# A minibinder against a polymerase nucleotidyl transferase domain

A lone tryptophan, the only one in the target chain, marks this site on a polymerase nucleotidyl transferase domain-containing protein. It sits on a helix one turn from a glutamate, and the site extends from there across hydrophobic side chains to a cluster of aspartates.

Target sequence: MLTHDLIQAAVQKLVALAHPTRVILFGSYARGEAGEDSDIDLLVVEPRVENRGAEMVRLRRAIGRVGTGVDVLVYSEEEVARRGQVPGTVIYWALREGKTLYDARA

Starting minibinder, 86 residues: QVKLVKTRREAEELLARLRRKYGDGGAVPETRRILLRNGFAEGAIDGFFRIVESPNTLSAQIELKNTLTRLSRSDQRRFLEAVLNN

Folding the sequences together gives this model.
């Protein structure tokens, strides 16, 4: 199956372009519930984020088309620390269920 | 007739519809009550309407998709029927 290779290639591009502290796979792929049409959901944690919307567009365009949808959420480390404690949010579930695919400290 | 959401693009389309229905907040209390009676958790309902009331950004679309796909297909259908058909 090529899905693991697609995710790994996307992560490598994100690391090169954003120099993130972490990249976390979340959503249905992280839960083992993905179907053939499911989006790949990636949380890109950066040291600082000036314009989240523009950064998300930039990173998603750089990944391009990979046969399935790839969604990129961008948050700063401060936002993850603060918002990751709010139950029911995407960040909360990403931290509990997600799989860390890149960590700058590792 | 109710289309399940699996992708961000489908969530974008749904969010546009939901904002038209709930944008002034007037229908929210009735729909919230129906959802509670149908067994949906208060926190999940509150999170849903928080997303619906936010601007239709990529973040909101991704959050809506992920909120809905955490439900079983049966529960997602019941949820969407309540929010779209009331």

Nothing was measured at the bench: every structure and outcome came from a computational model's prediction of the interface.

The starting binder engaged mainly through helix 4, whose K65 formed salt bridges with target D39, D41 and D71. Helix 1 and the loop before it made further contacts.

## Variant 1: K6→R

The binder mutation K6→R ranked about level with the starting design, which remained the baseline. Lysine at this loop position formed a salt bridge with target D37, and arginine did the same. Either long, positive side chain seemed able to serve that aspartate.

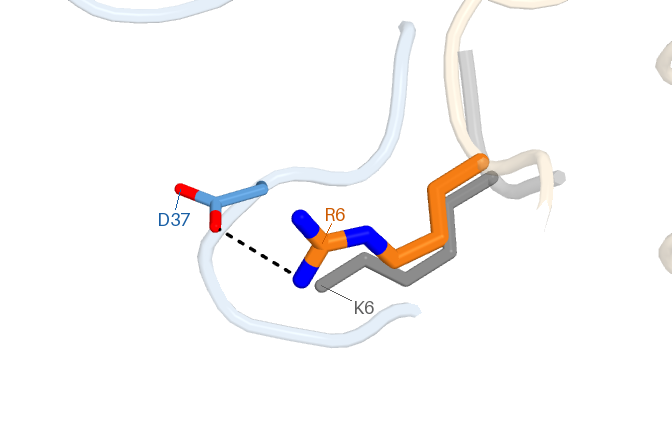
K6→R beside target D37, with the old side chain in gray, the new one in orange and the target in blue. Only one of the repeated predictions is pictured each time, with dashes for its possible hydrogen bonds; some don't hold up in repeat predictions, and the text doesn't count them.

## Variant 2: R70→E

With R70→E in helix 4, the binder scored far below the baseline. The arginine had lain against target W93 and paired with E97, despite the like charge of target R31 nearby. The variant could not be placed reliably, so its contacts were unknown. Charge reversal plausibly turned the attraction to E97 into repulsion, which any pull toward R31 failed to offset.

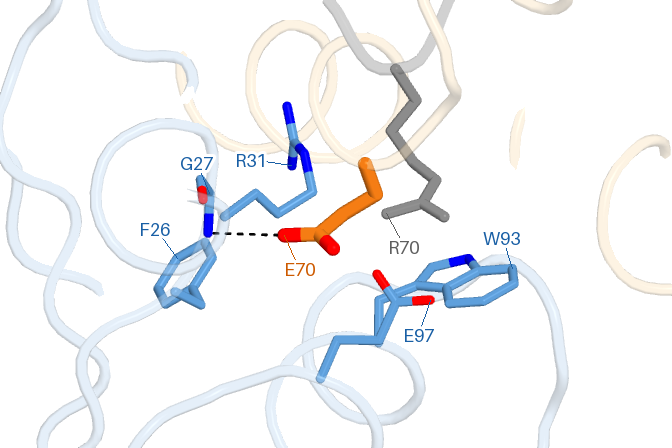
R70→E with target F26, G27, R31, W93 and E97.

## Variant 3: R70→M

R70→M at the same binder position was predicted to diminish binding. Methionine still rested on target W93 but could not form the salt bridge with E97. Elsewhere, binder E63 gained a salt bridge with target R83, and binder N66 a hydrogen bond to target D41. The decline despite these gains suggested that covering the tryptophan was only part of the arginine's job.

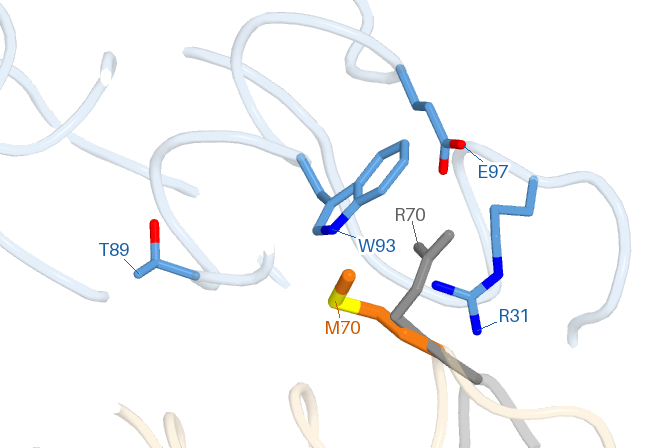
R70→M among target R31, T89, W93 and E97.

## Variant 4: R8→H

In binder helix 1, R8→H ranked much lower than the baseline. The arginine had lain against target D71, formed a salt bridge with it and made a backbone hydrogen bond to D39, all close to positive target R60. Histidine, shorter and mostly neutral, held no lasting contact, which probably explained the drop. New contacts from binder L58 to target M56 and from binder E63 to target R83 did not compensate.

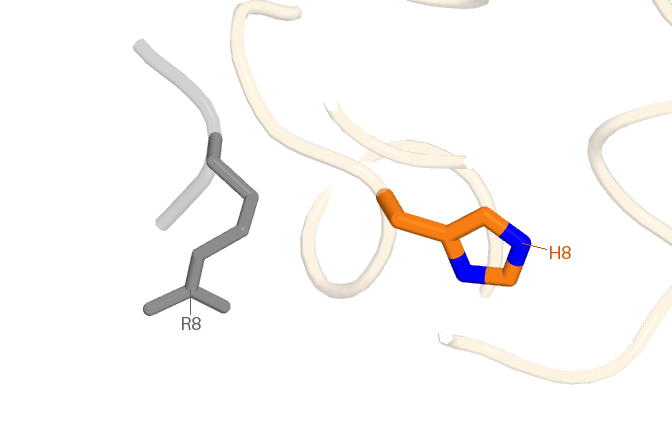
R8→H, with the old binder laid onto the new pose and no target residue near enough to draw.

## Variant 5: R32→K

R32→K in binder helix 2 was expected to hurt severely. The arginine had no persistent contact with the target, yet the lysine variant gave no trustworthy binding pose. The contacts did not explain this. Since the charge was preserved, arginine's reach or hydrogen bonding may have mattered within the binder's own fold.

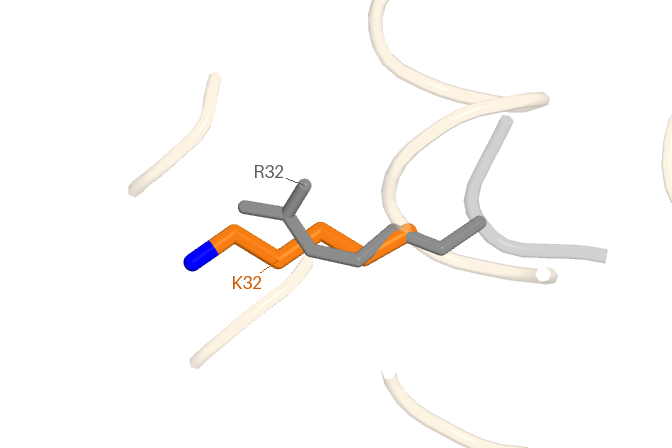
R32→K, with no target residue close enough to show.

## Variant 6: E12→R

The helix 1 mutation E12→R put the binder far below the baseline. The glutamate had not engaged the target in any stable way, and with arginine the binder's placement became uncertain. No lost contact accounted for the result, although reversing a charge could have disturbed the helix or its packing.

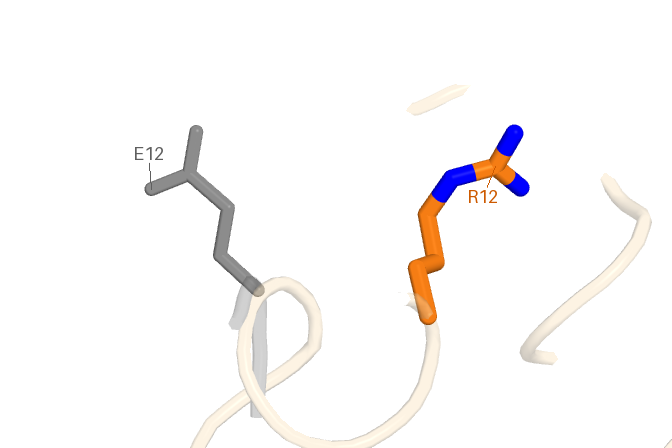
E12→R, with the variant laid onto the earlier design's pose and no target residue in drawing range.

## Variant 7: G43→S

G43→S in binder helix 3 was predicted to boost binding, and the variant became the new baseline. Glycine had made no consistent contact, whereas serine nestled against P87 in a target loop. Binder N66 also gained a hydrogen bond to target D41. A small side chain probably gave the proline ring a surface to lean on, and replacing flexible glycine may have steadied the helix.

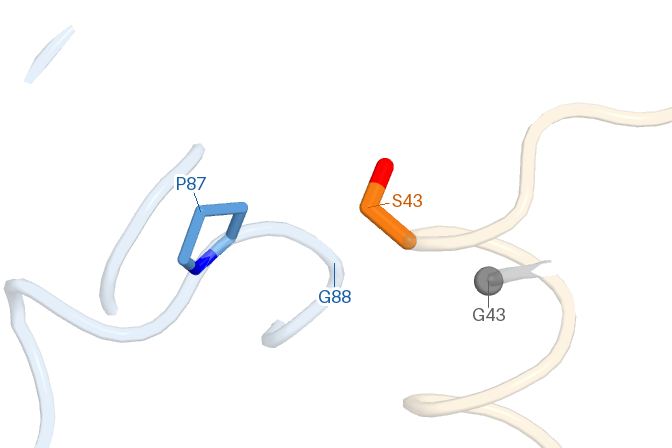
G43→S next to target P87 and G88.

## Variant 8: R8→Y

Added to the binder carrying S43, R8→Y scored far below that baseline. By now the arginine only grazed target D39 and D71, while tyrosine made a backbone hydrogen bond to D39 and pressed against D71. The closer contact did not explain the loss. A bulky, neutral ring may simply have suited this acidic patch less than a flexible cation did.

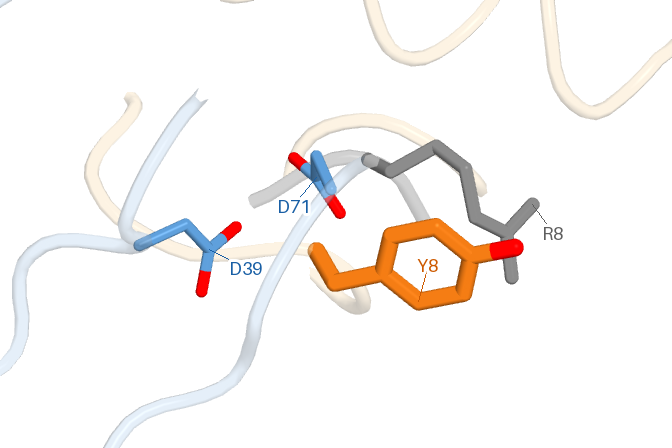
R8→Y with target D39 and D71.

## Variant 9: S59→A

S59→A in binder helix 4 was expected to enhance affinity, and it joined G43→S in the baseline. Both serine and alanine sat against M56 on a target helix, so the partner did not change. The likely advantage was chemical: alanine offers methionine a nonpolar methyl group, has no hydroxyl to strip of water, and favors a helix more than serine does.

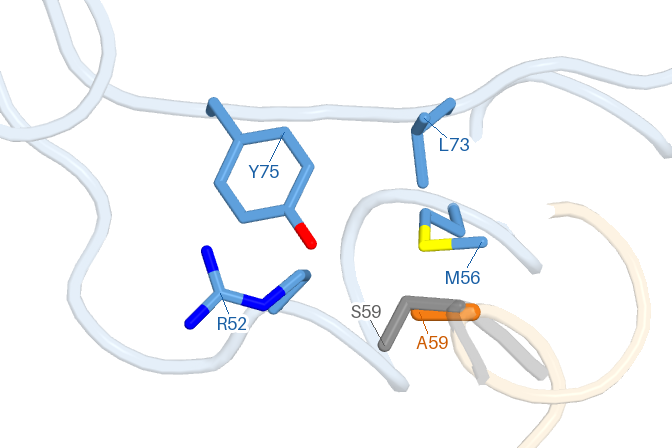
S59→A with target R52, M56, L73 and Y75.

## Variant 10: R8→A

Trimming the binder's helix 1 arginine with R8→A ranked lower than the new baseline. The faint contacts with target D39 and D71 gave way to a backbone hydrogen bond to D39, and the binder shifted. Binder T7 met target D39, binder F40 met target G88, and binder A41 formed a backbone-to-backbone hydrogen bond with target P87.

In exchange, binder S43 left target P87, and binder E63 lost its hydrogen bond to target Y75 and its contact with V90. Although only lightly engaged, R8 may have helped orient the binder through its charge.

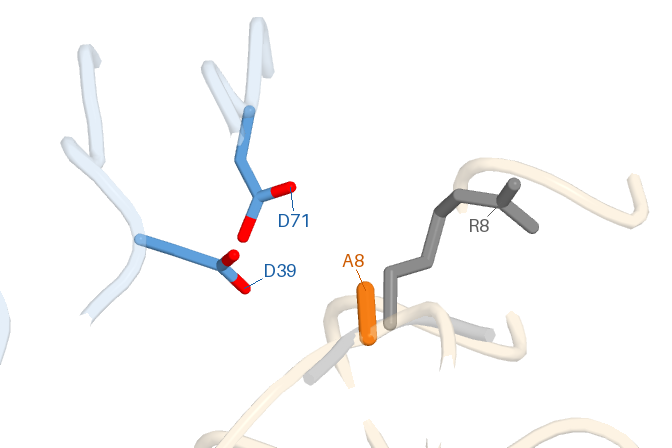
R8→A near target D39 and D71.

## Variant 11: T57→N

T57→N left predicted binding essentially unchanged and was not carried forward. In this binder loop before helix 4, neither threonine nor asparagine kept up a contact with the target. Exchanging one small polar residue for another apparently mattered little there.

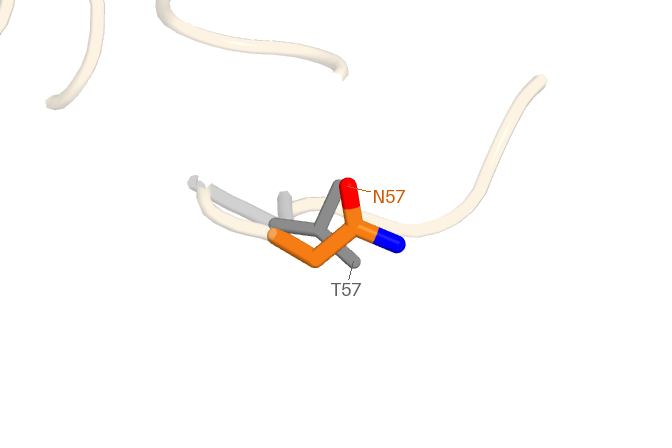
T57→N, with no target residue near enough to appear.

## Variant 12: E63→F

The binder with E63→F in helix 4 scored below the baseline. Glutamate had hydrogen-bonded to target Y75 and touched V90. Phenylalanine spread across target L73, Y75 and V90 but gave up the hydrogen bond.

Elsewhere, binder R8 formed a salt bridge with target D71 while approaching the like charge of R60, binder N66 reached target V90, and binder S43 lost target P87. The added hydrophobic contact seemed not to repay the losses at Y75 and P87.

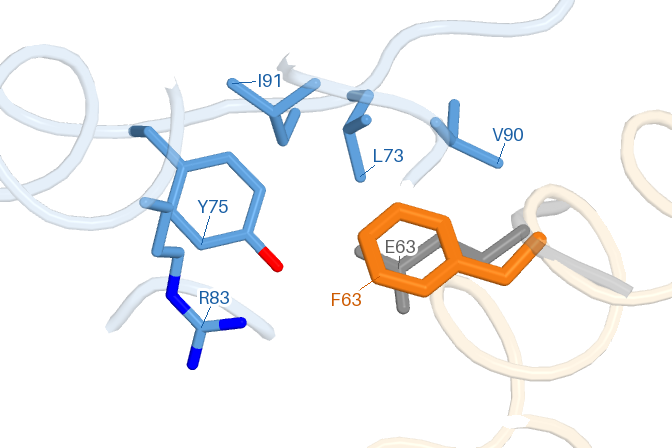
E63→F among target L73, Y75, R83, V90 and I91.

## Variant 13: R32→K

R32→K, this time in the binder carrying S43 and A59, ranked far lower than the baseline. Neither side chain at this helix 2 position held on to the target, so the interface offered no explanation. A large loss in two backgrounds was consistent with a structural role for the arginine.

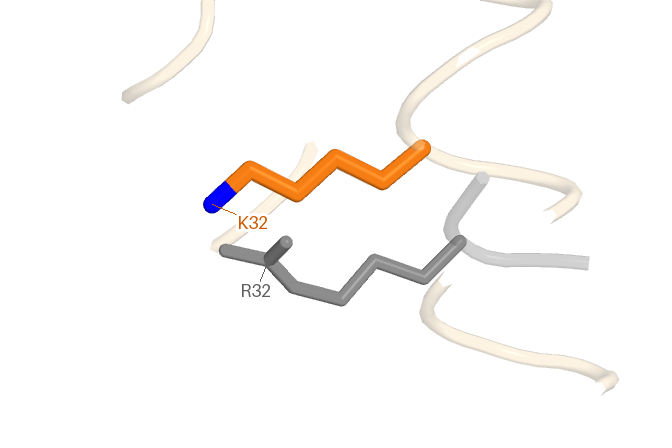
R32→K, with the target too distant for any residue to be drawn.

## Variant 14: R8→Q

In binder helix 1, R8→Q was expected to reduce affinity. Glutamine made a backbone hydrogen bond to target D39 in place of arginine's glancing contacts with D39 and D71. As with alanine, binder T7, F40 and A41 picked up target D39, G88 and P87, respectively, while binder S43 parted from P87. A flexible polar side chain apparently could not stand in for a positive one.

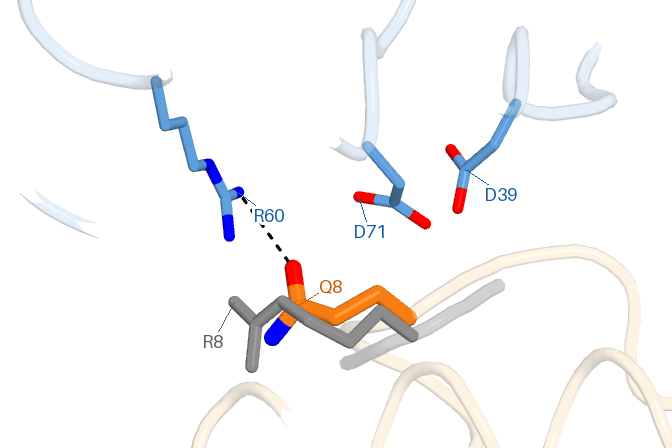
R8→Q with target D39, R60 and D71.

## Variant 15: R70→Y

R70→Y in binder helix 4 was predicted to diminish binding sharply. Tyrosine lay against target W93 and E97 and replaced the salt bridge to E97 with a hydrogen bond. Binder R8 also moved near the like charge of target R60. With both partners still engaged, the loss suggested that a rigid, neutral ring was a poor substitute for arginine, which can pair with a carboxylate and interact favorably with an aromatic face.

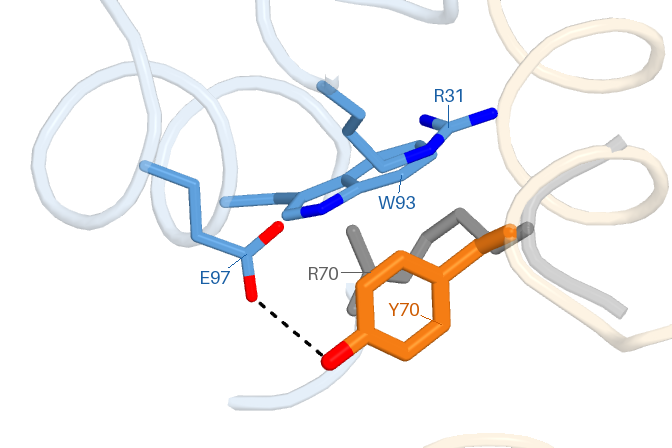
R70→Y beside target R31, W93 and E97.

## Variant 16: R70→N

Shortening the same binder side chain with R70→N scored far below the baseline. Asparagine still touched target W93 and hydrogen-bonded to R31, but the salt bridge with E97 was gone. The binder moved, separating its S43 from target P87 and its E63 from target Y75 and V90. A short, neutral residue probably could not hold this end of helix 4 in place.

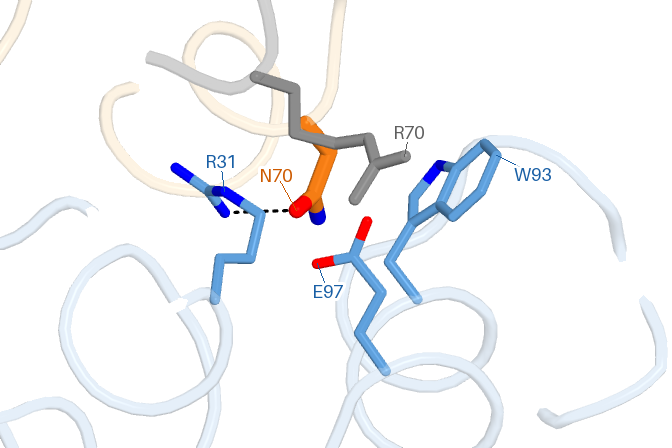
R70→N with target R31, W93 and E97.

## Variant 17: R8→I

R8→I in binder helix 1 was expected to hurt greatly. Where arginine had only brushed target D39 and D71, isoleucine made a backbone hydrogen bond to D39 and sat against D71. As with tyrosine, placing uncharged bulk against a carboxylate may have displaced water without supplying a countercharge.

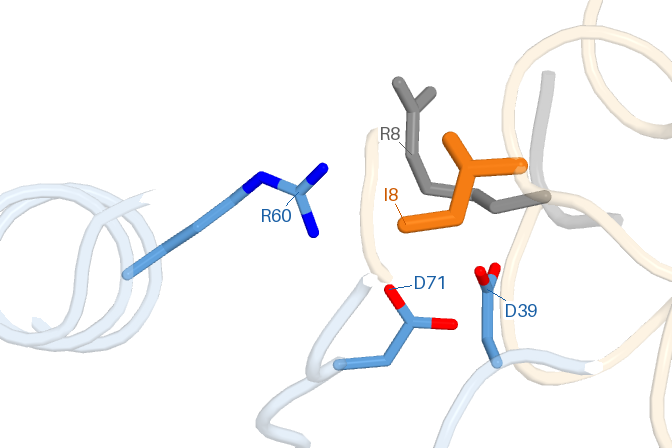
R8→I near target D39, R60 and D71.

## The best design

The best design was variant 9, carrying G43→S/S59→A. It ranked far higher than the start, and its interface was predicted with confidence.

Final sequence: QVKLVKTRREAEELLARLRRKYGDGGAVPETRRILLRNGFAESAIDGFFRIVESPNTLAAQIELKNTLTRLSRSDQRRFLEAVLNN

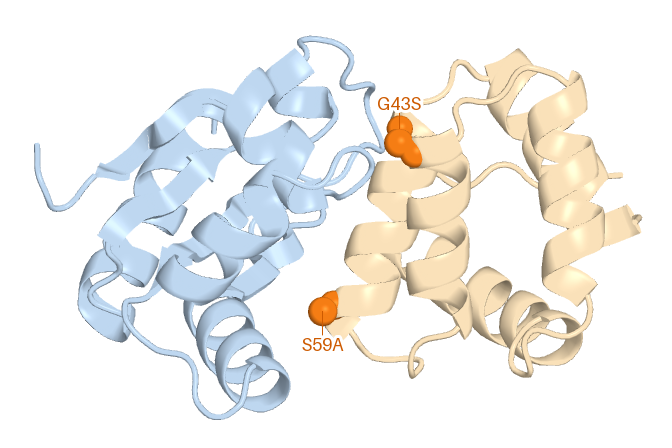
The whole final complex, with the target in pale blue, the binder in pale orange and the side chains from G43→S/S59→A as orange spheres.

## What this target wants from a binder

The predictions favored an interface carried by binder helix 4, with arginine at position 70 lying on target W93 and pairing with E97. Methionine there was a plain loss, and glutamate, tyrosine and asparagine were large ones. At binder position 63, a glutamate hydrogen-bonding to target Y75 was preferred over phenylalanine. The gains came from small residues facing nonpolar surfaces: binder A59 against target M56, and binder S43 against target P87.

The other helix 4 contacts were never mutated, so their importance rested on the modelled structure alone. Binder K65 bridged target D39, D41 and D71, and binder N66 touched target F26 and hydrogen-bonded to D41. Binder L58 and I62 lay against target M56 and D71, respectively.

Beyond that helix, the predictions favored keeping binder R8 near the aspartate cluster, where ring-bearing or branched replacements cost more than alanine or glutamine. They also argued against R32→K and E12→R in the binder, so a position with no lasting target contact was not necessarily free to change.